# A Helical Minibinder Against a Bacterial Ferredoxin

The surface that this binder covered on its target, a bacterial ferredoxin, consisted mostly of loops, with a short stretch of helix. It presented several arginines and lysines among cysteines, threonines and scattered hydrophobic side chains.

Target sequence: MPRLEVEGAGVFDVEEGKRLVLAIEEDAGVDILHRCGSYAKCTTCRVEFLEGEPEKMTKAELEVLKKRNLLGQVRLSCQVLCDHDMKVRVLMTVSSTGLDGPGPKPKPEITPEPEWVEKPGS

Starting binder, 71 residues: QNHFSARERLIYSIIMLTIDDVLEDVVREGTRADVREARRFRRQAKRYLDAGKYNAGRRVHDRMLYRFVIR

The binder's first helix lay against target residues that included Lys41, Thr44, Arg68 and Met92. Its third helix and terminal loop met Arg35, Cys36, Tyr39 and Pro104, among others. All structures and outcomes described here were computed, and none reflects a measured affinity.

## 1. Arg71 to Leu

The binder's last residue, Arg71, hydrogen-bonded through its backbone to target Tyr39 and Lys107. With Leu in its place, the variant scored level with the starting design, which remained the current lead. Leu71 only grazed Lys107, suggesting that the terminal hydrogen bonds contributed little.

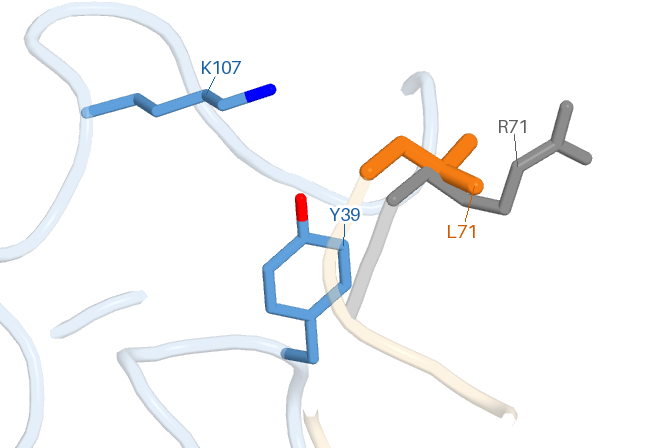
Binder Arg71 (gray) to Leu (orange), with target Tyr39 and Lys107 in blue. Here and below, any dashes link polar atoms that lie close in one sampled model; the description keeps to bonds found in a majority of the models.

## 2. Arg58 to Gly

In the binder's third helix, Arg58 formed a salt bridge with target Asp100 and rested against Leu99 and the similarly charged Arg35. The Gly variant was predicted to bind far better and became the current lead.

Gly58 scarcely touched Arg35, while binder Asn55 gained contact with target Leu99. Relief of repulsion and crowding beside Arg35 probably outweighed both the lost salt bridge and glycine's usual cost to a helix.

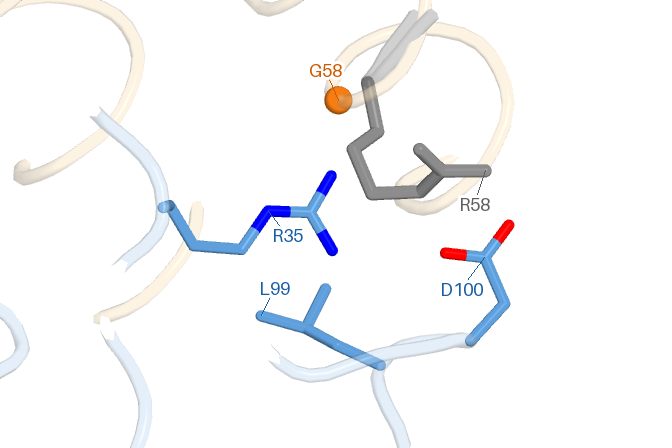
Arg58 to Gly, with target Arg35, Leu99 and Asp100.

## 3. Leu65 to Arg

Leu65, further along the same helix, packed against target Cys36. Substitution by Arg scored far below the current lead. The new side chain could not be placed reliably, so its contacts were unknown. A positive charge was plausibly ill suited to a nonpolar contact so near target Arg35.

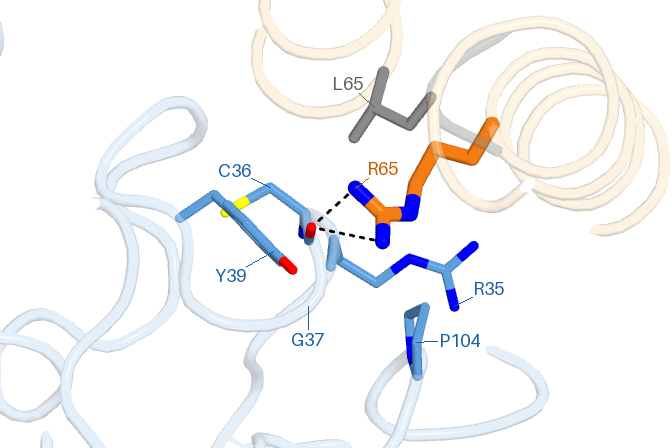
Leu65 to Arg, with target Arg35, Cys36, Gly37, Tyr39 and Pro104.

## 4. Leu17 to Lys

Leu17, in the binder's first helix, leaned on target Arg68. Replacing it with Lys left predicted binding about the same, and Leu stayed. Lys17 kept the contact despite its like charge, perhaps by using the hydrocarbon portion of its side chain.

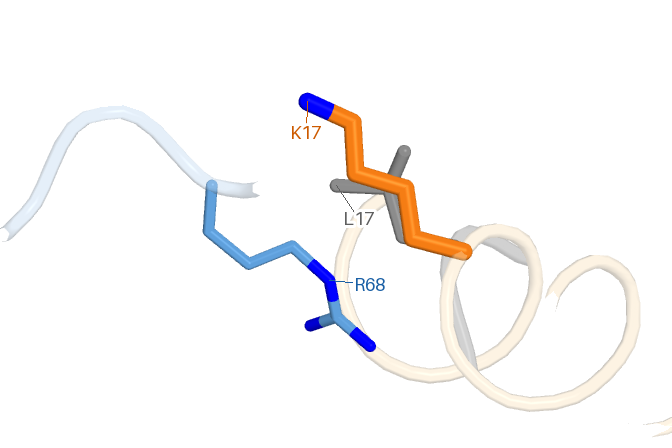
Leu17 to Lys, beside target Arg68.

## 5. Thr18 to Tyr

The neighboring binder residue, Thr18, lay against target Lys41 and Cys42 and hydrogen-bonded to Arg68. The Tyr variant was predicted to bind far worse and was set aside.

Tyr18 contacted target Cys36, Lys41 and Cys42 but lacked the bond to Arg68. Binder Ile70 also lost contact with Cys36, and binder Arg71 lost its backbone hydrogen bond to target Tyr39. The ring may have been too large for the site, displacing the binder's tail.

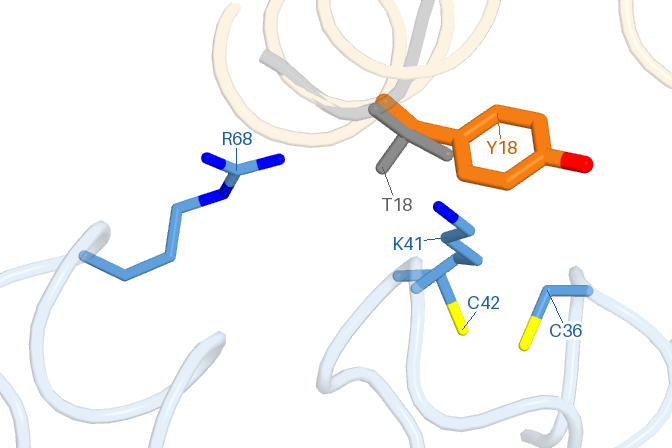
Thr18 to Tyr, with target Cys36, Lys41, Cys42 and Arg68.

## 6. Val69 to Ile

Val69, at the end of the binder's third helix, sat against target Tyr39. Ile scored about even with the current lead and was not retained. It preserved that contact, although binder Arg7 and Ile70 no longer packed against target Ser96 and Cys36, respectively. Either branched side chain seemed to suit the aromatic ring.

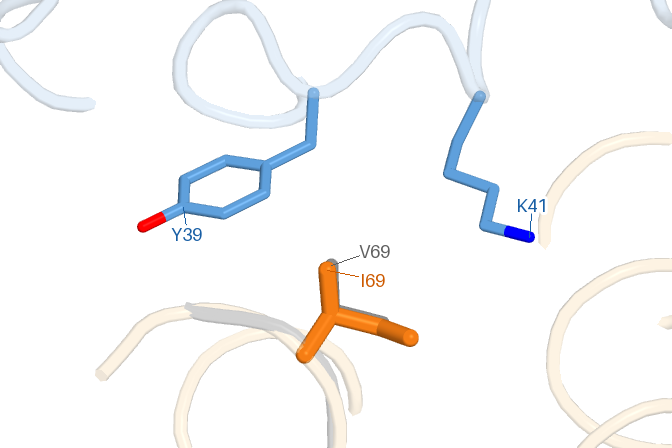
Val69 to Ile, with target Tyr39 and Lys41.

## 7. Ile14 to Glu and Tyr54 to Phe

This step combined two binder substitutions. Ile14, in the first helix, had touched target Thr44 and Met92, whereas Tyr54, in the third, had no steady target contact. The pair scored above the current lead, and both were carried forward.

Glu14 formed salt bridges with target Arg46 and Arg68, hydrogen-bonded to the side chain and backbone of Thr43, and packed against Thr43 and Thr44. Phe54 only brushed target Leu99, and binder Ile70 lost contact with target Cys36. A carboxylate among positive charges and hydrogen-bond donors offered a plausible explanation, but this step could not separate the two substitutions.

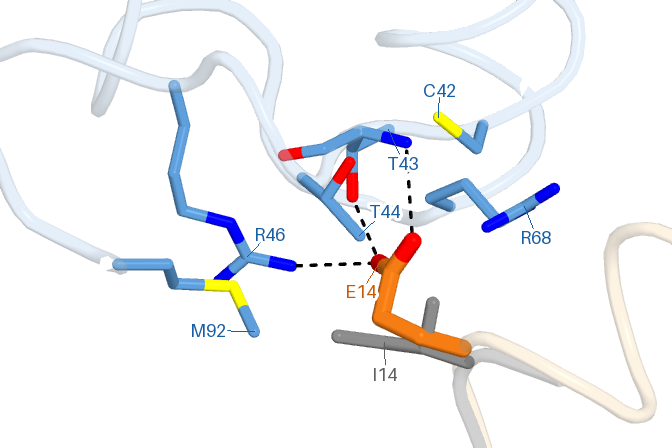
Ile14 to Glu, with target Thr43, Thr44, Arg46, Arg68 and Met92.

## 8. Glu14 to Leu

With Phe54 kept, Leu replaced binder Glu14, the partner of target Thr43, Thr44, Arg46 and Arg68. The variant was predicted to bind worse, so Glu remained. Leu14 contacted only target Met92. The loss of the polar network, a poorer fit of leucine's shape, or both may have been responsible.

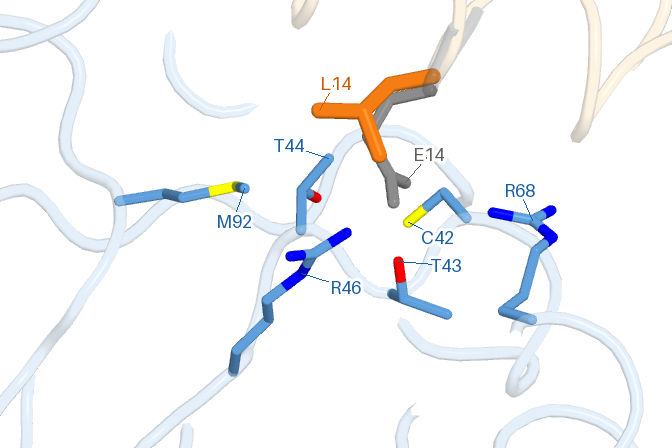
Glu14 to Leu, with target Thr43, Thr44, Arg46, Arg68 and Met92.

## 9. Gly58 to Ala

In the current lead, Gly58 made a backbone hydrogen bond to target Arg35. Ala scored about the same and was not adopted. It lightly touched target Arg35 and Leu99, and binder Asn55 gained a hydrogen bond to the backbone of target Gly98. The gain in step 2 thus probably came from removing arginine more than from any special property of glycine.

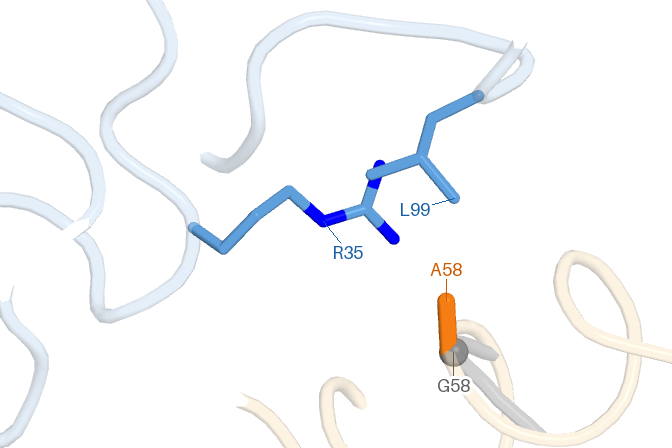
Gly58 to Ala, with target Arg35 and Leu99.

## 10. Leu65 to Met

Binder Leu65, still resting on target Cys36, was exchanged for Met. This design was predicted to bind better and took over as the current lead.

Met65 kept the Cys36 contact, while binder Val22 and Ile70 gained contacts with target Lys41 and Gly37, respectively. Methionine is unbranched and flexible but, unlike arginine, uncharged, and it may have let the binder settle more closely onto this loop.

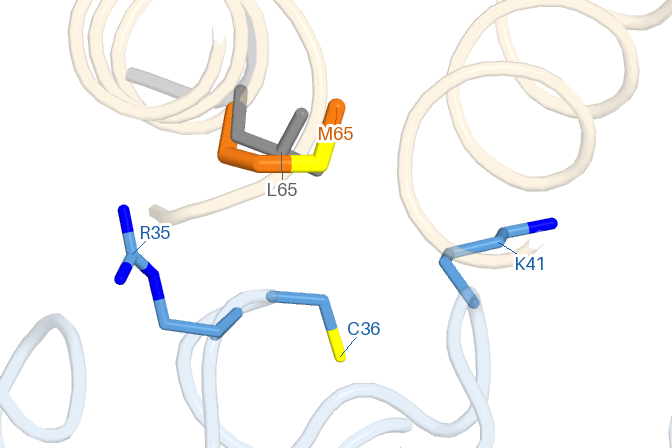
Leu65 to Met, with target Arg35, Cys36 and Lys41.

## 11. Gly57 to Ala and Met64 to Phe

Neither Gly57 nor Met64, both in the binder's third helix, had a consistent partner on the target. The double substitution scored level with the current lead and was dropped. Ala57 and Phe64 likewise made no steady contact, which probably explained the indifference, although binder Ile70 parted from target Gly37.

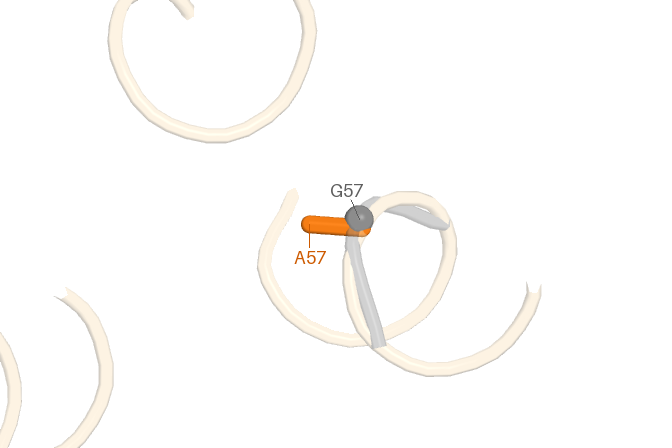
Gly57 to Ala, with no target residue near enough to be drawn.

## 12. Glu24 to Gln

Glu24, in the binder's first helix, formed a salt bridge with target Lys67. Predicted binding was essentially unchanged with Gln, and Glu was kept. Gln24 hydrogen-bonded to the same lysine, while binder Val22 lost contact with target Lys41. A neutral polar partner apparently served Lys67 adequately.

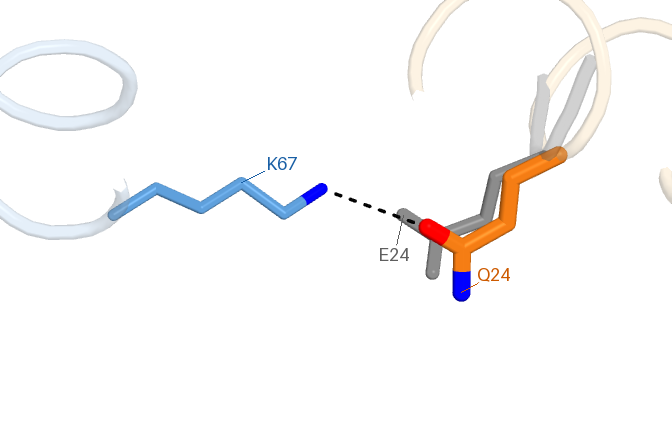
Glu24 to Gln, beside target Lys67.

## 13. Tyr66 to Ile

Tyr66, in the binder's third helix, lay against target Pro104. The Ile variant scored on a par with the current lead and did not replace it. Ile66 also met Pro104, suggesting that this contact did not require a ring. Binder Arg7 and Glu14 gained hydrogen bonds to the backbones of target Ser96 and Thr44, respectively, without evident benefit.

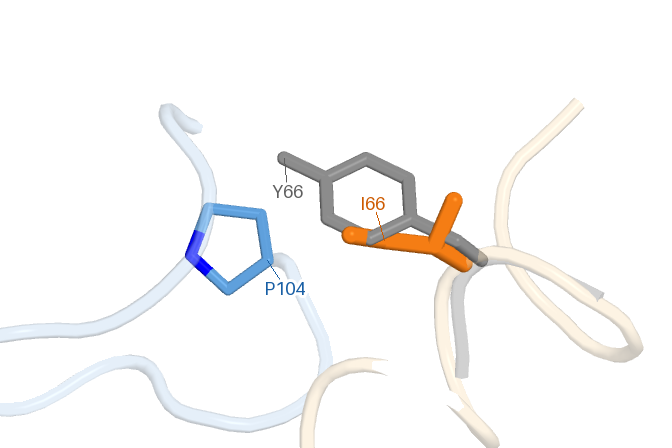
Tyr66 to Ile, beside target Pro104.

## 14. Val22 to Gln

Val22, in the binder's first helix, packed against target Lys41. Gln was predicted to bind about equally well, and Val stayed. Gln22 hardly reached Lys41, and binder Ile70 left target Gly37. The two added hydrogen bonds of step 13 appeared again and may have offset these losses.

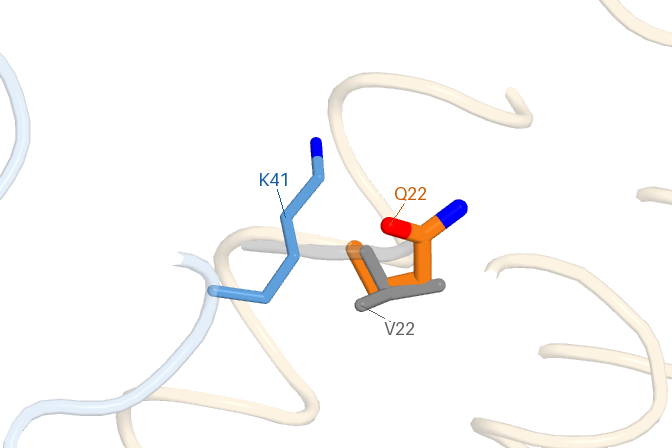
Val22 to Gln, beside target Lys41.

## 15. Glu14 to Val

Val replaced binder Glu14, which bridged target Arg46 and Arg68 and contacted Thr43 and Thr44. The variant scored about the same as the current lead, which kept Glu.

Val14 only skimmed those residues and target Cys42. Binder Val22 and Val69 lost contact with target Lys41, and binder Ile70 shifted from target Gly37 to Cys36. The contacts did not explain why Val was tolerated when Leu was not. Its smaller size, or the presence of Met65, may have mattered, but the salt bridges appeared dispensable here.

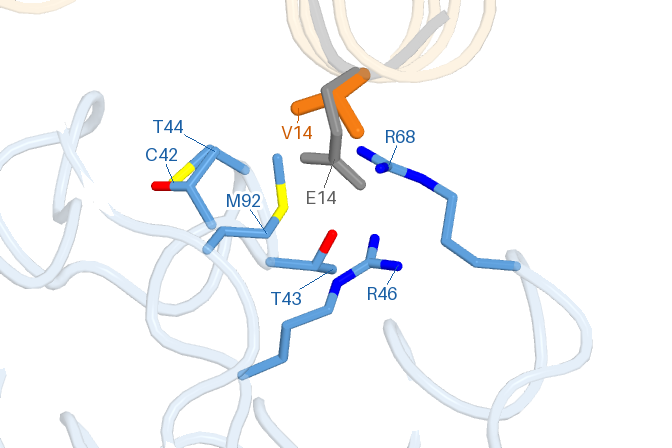
Glu14 to Val, with target Cys42, Thr43, Thr44, Arg46 and Arg68.

## 16. Leu17 to Asn

Binder Leu17, lying against target Arg68, was changed to the polar Asn. Predicted binding held steady, and the current lead stood. Asn17 maintained the contact, although binder Thr18 lost its hydrogen bond to Arg68. As with Lys, a hydrophobic residue seemed unnecessary here.

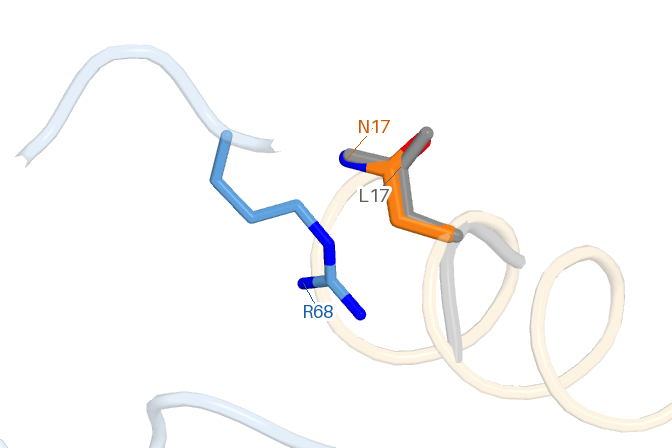
Leu17 to Asn, beside target Arg68.

## 17. Leu17 to Asp

Substituting Asp for binder Leu17 brought a negative charge to the contact with target Arg68. It scored neither clearly above nor below the current lead and was not kept. Asp17 packed against Arg68 without forming a salt bridge, which may explain why charge mattered so little. Binder Glu14 gained a hydrogen bond to the backbone of target Thr44, while binder Val22 lost contact with target Lys41.

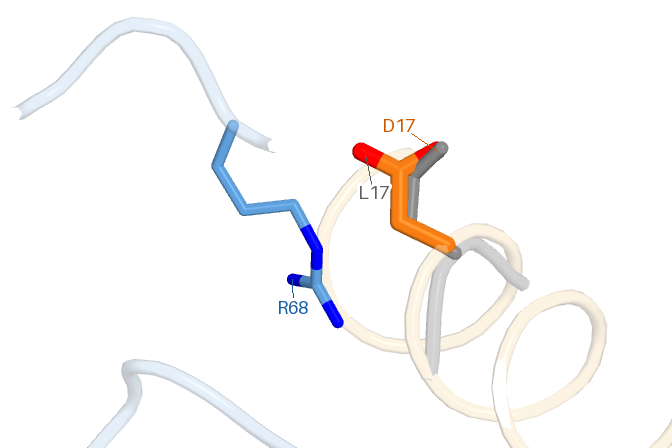
Leu17 to Asp, beside target Arg68.

## The best design and the target's preferences

The best design was that of step 10, which carried Ile14 to Glu, Tyr54 to Phe, Arg58 to Gly and Leu65 to Met. It was predicted to bind far better than the start, and its interface was modelled with confidence.

Final sequence: QNHFSARERLIYSEIMLTIDDVLEDVVREGTRADVREARRFRRQAKRYLDAGKFNAGGRVHDRMMYRFVIR

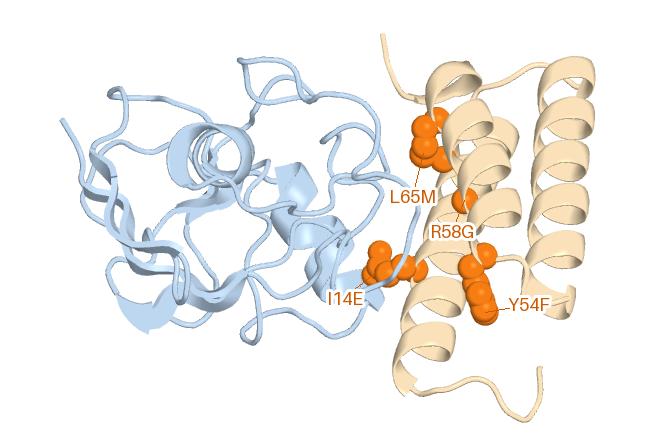
The final complex, with the target in pale blue, the binder in pale orange and side chains that differ from the start as orange spheres.

The predictions favored a close fit to the target loop running from Arg35 to Thr44. On the binder, this meant Gly or Ala at position 58 beside Arg35, a nonpolar side chain at 65 against Cys36, with Met ahead of Leu, and the compact Thr at 18 against Lys41 and Cys42. At binder position 14, Glu engaged target Thr43, Arg46 and Arg68 and scored above Leu, although Val matched it.

Binder positions 17, 22, 24, 66, 69 and 71 tolerated the substitutions tried. Binder Asp21, Asp25 and Asp62 paired with the target's positive charges, and binder Ile11 met target Thr97 and Leu99, but their importance went untested. The predictions weighed most heavily against arginine at binder position 58 or 65 and against the bulky tyrosine at 18.